Designing a minibinder against the BppU N-terminal domain-containing protein

Target sequence: MAAIANLSIDQGATFNSDVTVKDANGNAFNLTGYTASAKMAKGYSSTRTRTTISCTVSGDPTTGIVTMSLTADQTNSLEEGRYVYDLEILQTSSSTITRVIEGIITVRPSVTT

Starting binder sequence: SITLEEAYEMFLIEDEEEMLEFMREVAEDPDLLESMEEMFKNSDNEKAYAAFLLMLQLYEEYEEERQ

Here is the predicted structure of the unmutated complex.
Amino acid sequence: MAAIANLSIDQGATFNSDVTVKDANGNAFNLTGYTASAKMAKGYSSTRTRTTISCTVSGDPTTGIVTMSLTADQTNSLEEGRYVYDLEILQTSSSTITRVIEGIITVRPSVTT
Amino acid sequence: SITLEEAYEMFLIEDEEEMLEFMREVAEDPDLLESMEEMFKNSDNEKAYAAFLLMLQLYEEYEEERQ
């Protein structure tokens, strides 16, 4: 079961957010041997445009930390409003994919731009 | 049970005006509404689901009074 984490993005600003993958006991999940992928969309329908969120597993994967990021150009291109997103981890040795984090992303409109 | 203050904190909402705008956007998009309902309904986080339902109920009451 994926954990819920709600996030906010400001249009035109660089987005970086660290999320921690937890095991069933609430301890950090060891991400050694894993990669992470995330996407956001205005809904689960297959017709909705998906935006890929860059994911980097921590240099110390035992921490369970994944950094999600989008560039300022990418956030400037996002329509404001609410999105669903999820984060999946892939165990490269087994090709097993697990959804571990999901939630709502709010993209706030820019005042400056 | 969840309080409105806790729901706002969880969903990163500052005030009632923002909550109503958020819920209006969701209610006007059936695919987004269904997506969010399914996500929260199936989560282990009972407070997140309760928070979403509370805000949806308040939005619906606001819309009924406005009409």

All structures and binding outcomes here were computed predictions, not measurements.

The binder's p.Phe40Tyr variant was scored as strongly detrimental to predicted binding. Phe40, in helix 3, had rested against target Ile4 and Ile104, whereas the tyrosine design could not be placed reliably. The added hydroxyl may have suited this nonpolar patch poorly. The starting sequence remained the working design.

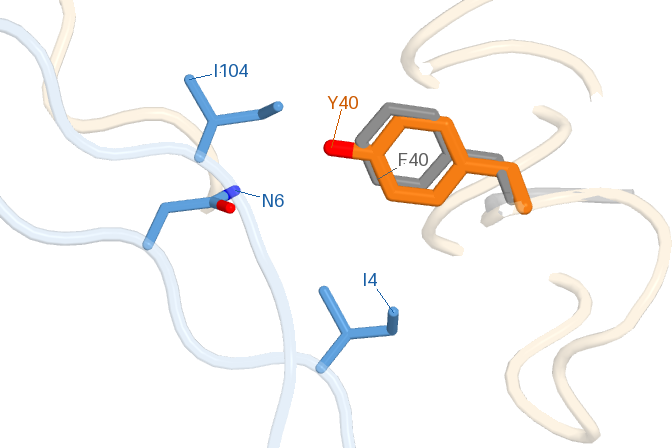
The p.Phe40Tyr replacement, with the old side chain in gray, the new one in orange, and target Ile4, Asn6 and Ile104 in blue. Dashes in these pictures mark polar contacts in a single prediction; some don't hold up in repeat predictions, and the text doesn't count them.

When p.Glu14Lys was evaluated, the binder was predicted to bind more strongly than the working design. Neither residue at this loop position made a lasting contact with the target, so the contacts did not explain why reversing the charge helped. Lys14 was carried forward.

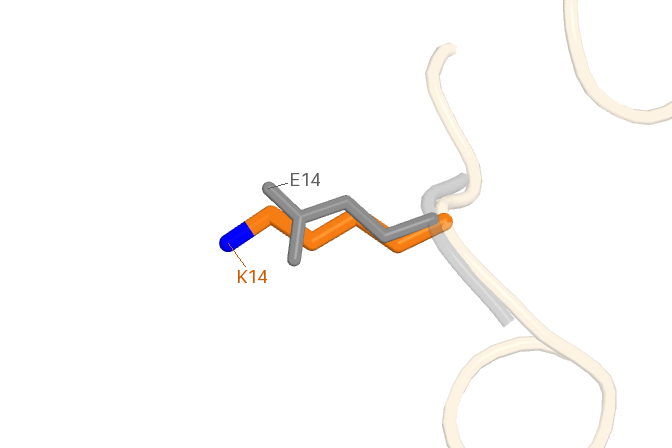
The p.Glu14Lys replacement, with no target residue near enough to draw.

Per the model, p.Phe40Tyr on this new background probably lowered affinity sharply. Tyr40 still met target Ile4 but lost target Ile104, which traded its contact with binder Phe11 for one with binder Met39. Binder Met36 also left target Arg82. Phe40 stayed.

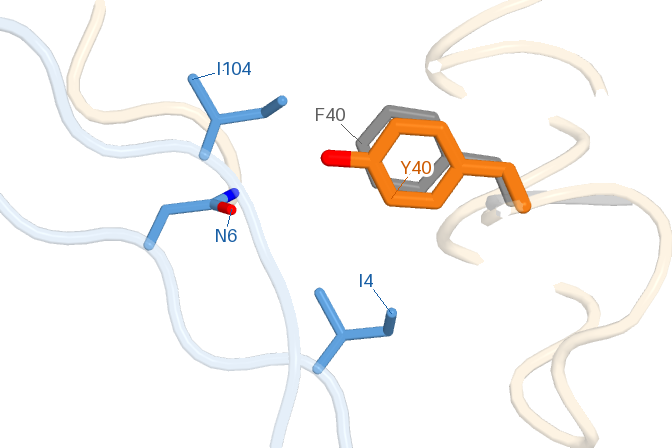
The p.Phe40Tyr replacement beside target Ile4, Asn6 and Ile104.

The variant combining p.Leu12Val and p.Phe40Tyr was scored as very harmful to predicted binding and was dropped. Binder Leu12, in a loop, had packed against target Leu7 and made a backbone hydrogen bond to target Arg108. The new design had no dependable pose, so its contacts could not be read, although Tyr40 alone had already caused a large loss.

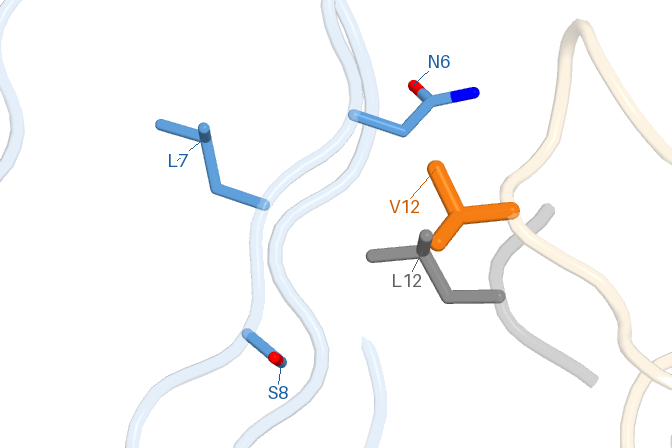
The p.Leu12Val replacement beside target Asn6, Leu7 and Ser8.

Evaluated alone, p.Leu12Val gave a binder expected to bind far more weakly than the working design. Val12 kept the backbone bond to target Arg108 but lost target Leu7, plausibly because valine is one carbon shorter. The salt bridge from binder Glu21 to target Arg82 also disappeared. Leu12 was retained.

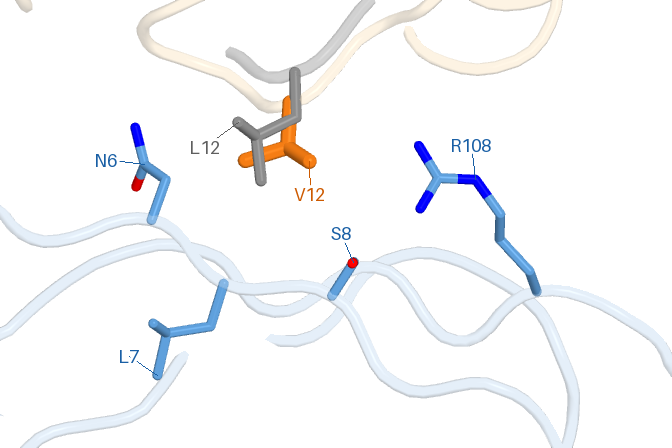
The p.Leu12Val replacement with target Asn6, Leu7, Ser8 and Arg108.

According to the model, p.Leu32Asp probably weakened affinity greatly. Leu32, in binder helix 3, had lain against target Lys42. Asp32 instead met target Gly43 and Tyr44 and hydrogen-bonded to the target backbone at Tyr44 and Ser45. Meanwhile, target Arg82 lost its salt bridge to binder Glu21 and its backbone bond to binder Glu25. The new polar contacts apparently did not repay those losses, and the design was discarded.

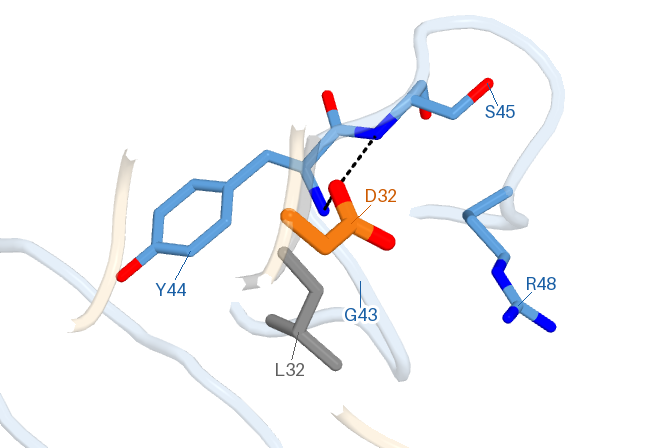
The p.Leu32Asp replacement near target Gly43, Tyr44, Ser45 and Arg48, with the old binder laid onto the new pose.

Scoring marked p.Glu18Lys as detrimental to predicted binding. Glu18, in binder helix 2, had formed a salt bridge with target Arg108, while Lys18 found no stable partner, as might be expected of a positive side chain near arginine. Binder Leu12 also lost its backbone bond to that arginine. Glu18 was kept.

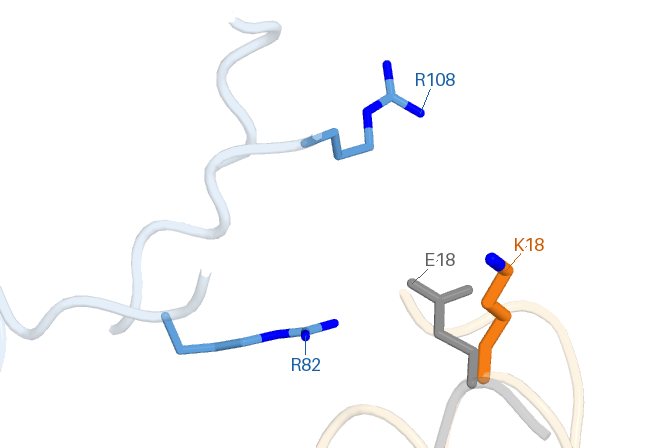
The p.Glu18Lys replacement with target Arg82 and Arg108.

On evaluation, the p.Leu32Val binder was predicted to bind much more weakly than the working design. Val32 only grazed target Lys42, Gly43 and Arg48, and binder Leu12 and Glu18 lost their links to target Arg108. Since both aspartate and valine fared badly, leucine's length and shape probably mattered, perhaps along with its greater preference for helices. Leu32 remained.

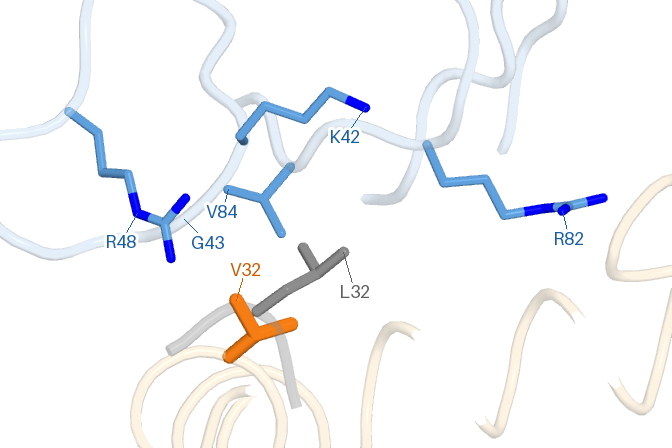
The p.Leu32Val replacement among target Lys42, Gly43, Arg48, Arg82 and Val84.

Per the model, p.Phe22Met probably boosted affinity. This residue in binder helix 2 packed against target Arg82 both before and after. Elsewhere, binder Met39 took over from binder Phe11 against target Ile104. Flexible methionine may have fitted the arginine's long side chain better than a rigid ring, though the contacts did not settle the reason. Met22 joined Lys14 in the working design.

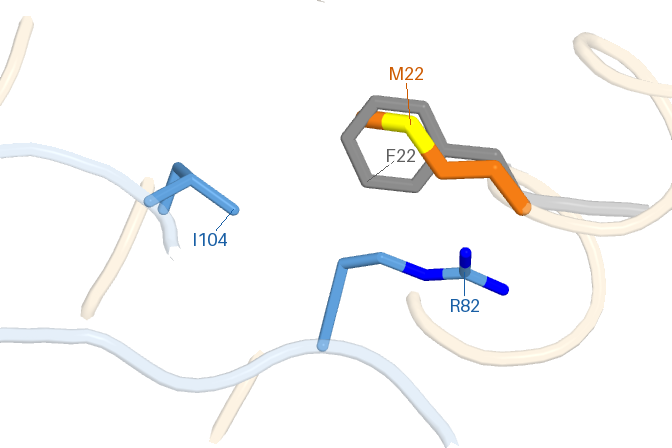
The p.Phe22Met replacement with target Arg82 and Ile104.

The design pairing p.Phe11Ala with p.Met36Tyr was scored as highly detrimental to predicted binding. Position 11, in binder helix 1, only brushed the target with either residue. In helix 3, Met36 had touched target Ile104, and Tyr36 extended this to target Arg82, Tyr83 and Val84, with a hydrogen bond to the Tyr83 backbone. Broader contact thus did not ensure a better design. Neither replacement could be blamed alone, and neither was kept.

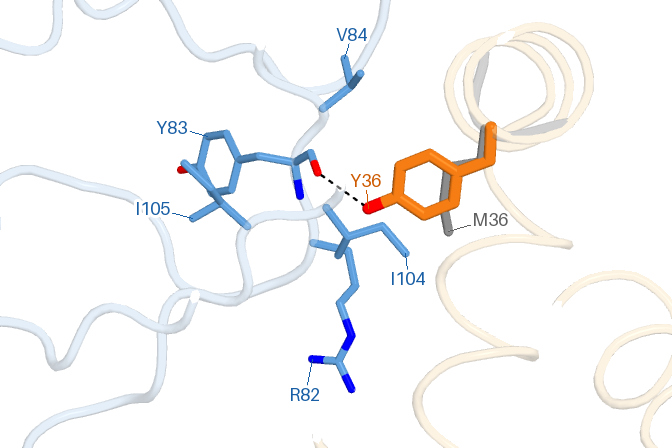
The p.Met36Tyr replacement among target Arg82, Tyr83, Val84, Ile104 and Ile105.

Evaluated with Met22 present, p.Phe40Tyr gave far weaker predicted binding than the working design. Tyr40 kept target Ile4 and gained a hydrogen bond to target Asn6, but again gave up target Ile104. A polar partner seemed a poor substitute for that nonpolar packing, and the replacement was rejected.

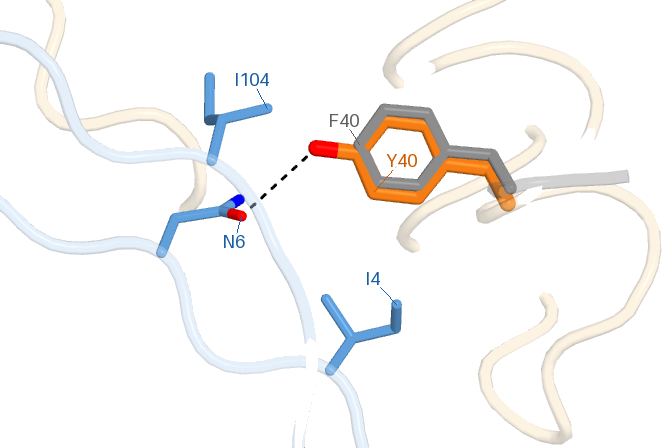
The p.Phe40Tyr replacement near target Ile4, Asn6 and Ile104.

The model indicated that p.Leu12Val on the same background probably lowered affinity, though less severely than before. Val12 again preserved the backbone bond to target Arg108 while losing target Leu7, which supported the idea that side-chain reach mattered here. The working design was unchanged.

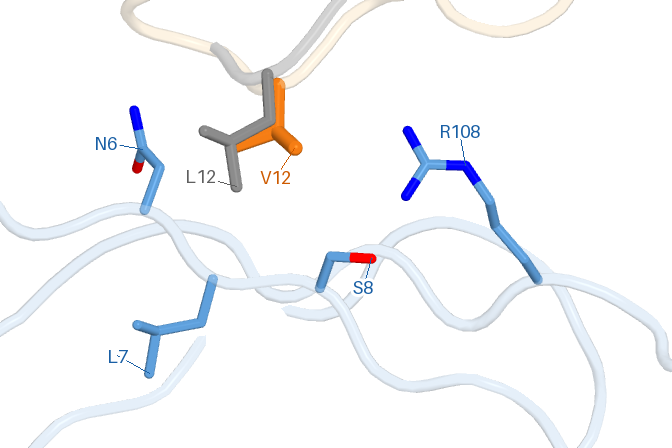
The p.Leu12Val replacement near target Asn6, Leu7, Ser8 and Arg108.

Scored together, p.Ser43Asn and p.Asn45Asp were beneficial to predicted binding. Both binder loop positions stayed against target Ile4. Asn43 added hydrogen bonds to target Glu102 and the backbone of target Ala2, consistent with an amide reaching farther than serine's hydroxyl. Binder Leu12 also gained contact with target Ser8. The new bonds may have helped, but neither replacement was tested alone. Both were carried forward.

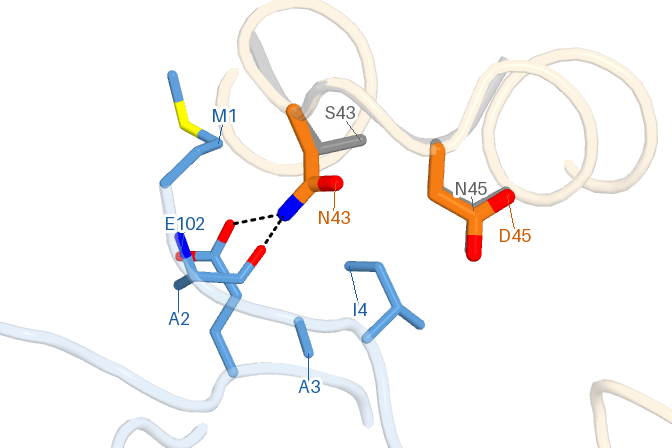
The p.Ser43Asn and p.Asn45Asp replacements with target Met1, Ala2, Ala3, Ile4 and Glu102.

Evaluation of p.Phe40Ile predicted much weaker binding than the working design. Ile40 held neither target Ile4 nor Ile104, and binder Asp45 and Ala48 also came away from Ile4. Taken with the tyrosine results, this suggested that the site needed both the reach of a ring and a wholly nonpolar tip. Phe40 stayed.

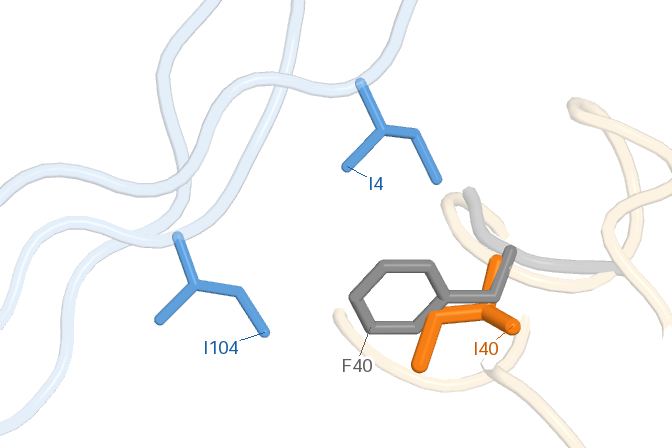
The p.Phe40Ile replacement with target Ile4 and Ile104.

Per the model, p.Met10Ile probably left affinity about the same. Both residues at this position in binder helix 1 made a backbone hydrogen bond to target Asn6, an interaction that need not depend on the side chain. Binder Leu12 lost target Ser8 without evident cost. The working design kept Met10.

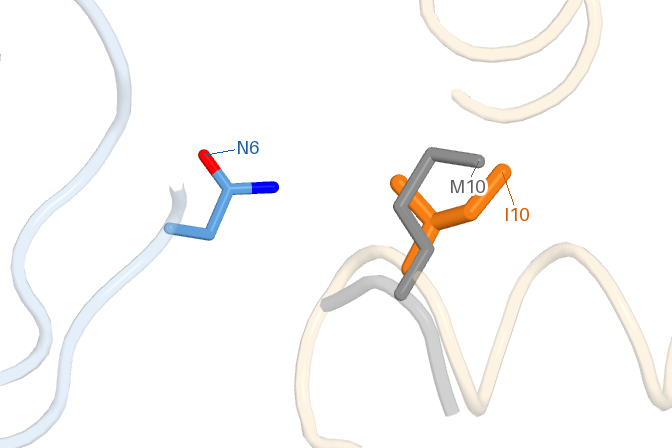
The p.Met10Ile replacement beside target Asn6.

The p.Leu12Gly variant was scored as detrimental to predicted binding and was set aside. Gly12 lost the packing against target Leu7 and Ser8, and even the backbone bond to target Arg108 that valine had preserved. Having no side chain, glycine may also have loosened the binder's loop.

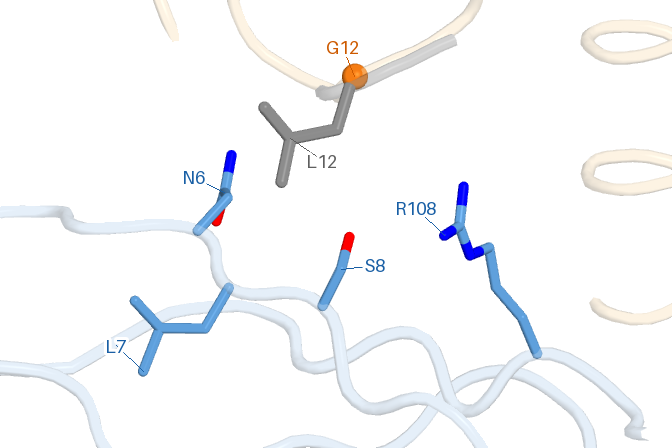
The p.Leu12Gly replacement with target Asn6, Leu7, Ser8 and Arg108.

When evaluated, p.Glu25Gly yielded a binder expected to bind far more weakly than the working design. Glu25, in helix 2, had formed salt bridges with target Lys42 and Arg82, lain against target Gly81 and Arg82, and hydrogen-bonded to the latter's backbone. Glycine did none of this and may also have destabilized the helix. Glu25 was retained.

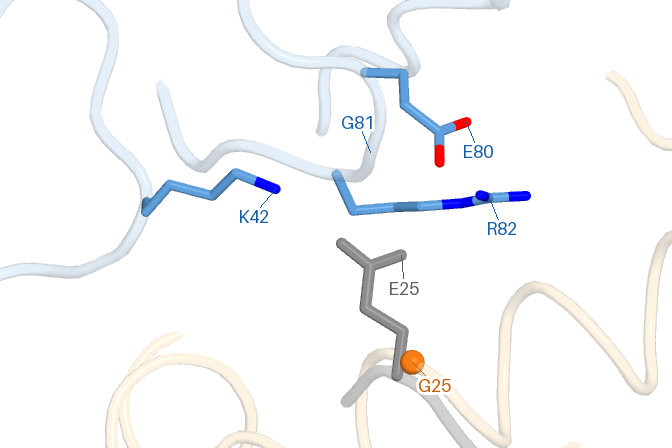
The p.Glu25Gly replacement with target Lys42, Glu80, Gly81 and Arg82.

By the model's estimate, p.Met22Tyr with p.Asp29Glu probably reduced affinity greatly. Binder Tyr22 still met target Arg82. Glu29, in a binder loop, kept the salt bridge to target Arg48 but lay near target Glu79, where like charges could repel. Binder Glu25 lost its bridge to target Lys42, and binder Leu12 lost target Ser8 and Arg108. The two replacements' effects could not be separated, and both were dropped.

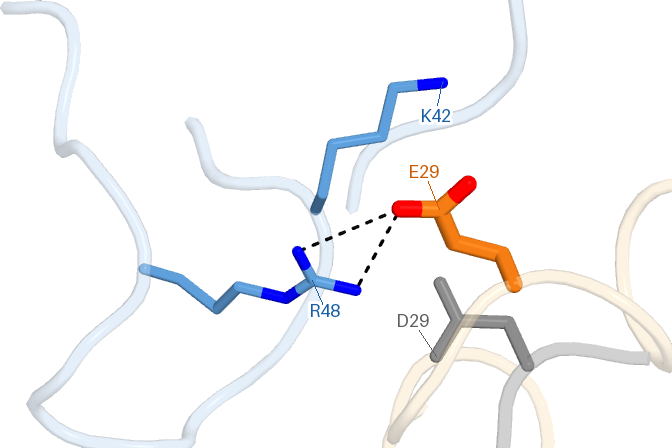
The p.Asp29Glu replacement with target Lys42 and Arg48.

The best design carried p.Glu14Lys, p.Phe22Met, p.Ser43Asn and p.Asn45Asp. Its interface was modelled with confidence, and its predicted binding was far better than that of the starting binder.

Final binder sequence: SITLEEAYEMFLIKDEEEMLEMMREVAEDPDLLESMEEMFKNNDDEKAYAAFLLMLQLYEEYEEERQ

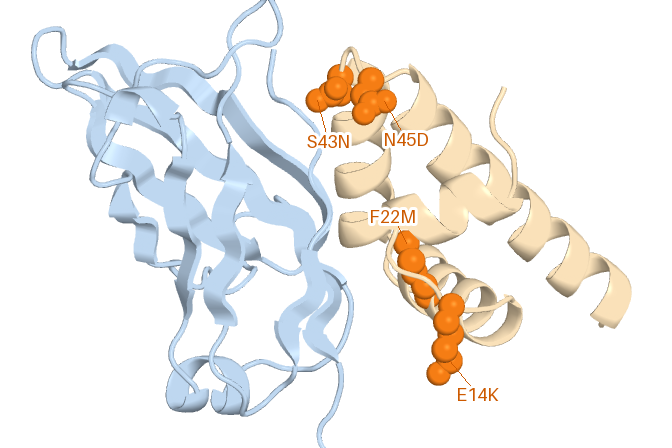
The whole final complex, with the target in pale blue, the binder in pale orange, and side chains that differ from the start as orange spheres.

Overall, the predictions favored a binder with closely fitted nonpolar side chains and acidic partners for the target's basic residues. Packing favored phenylalanine at binder position 40 against target Ile4 and Ile104, leucine at 12 against target Leu7, leucine at 32 near target Lys42, and methionine at 22 against target Arg82. Charge pairing favored glutamate at binder position 18 for target Arg108 and at 25 for target Lys42 and Arg82. Binder Asp29 and Asp31 also paired with target Arg48, though neither was tested alone.

The predictions further favored binder Asn43 and Asp45 together beside the target's N-terminus, and binder Lys14 for reasons the contacts did not reveal, while position 10 accepted methionine or isoleucine. They argued against tyrosine or isoleucine at binder position 40, valine or glycine at 12, aspartate or valine at 32, lysine at 18 and glycine at 25, and against combining Ala11 with Tyr36 or Tyr22 with Glu29.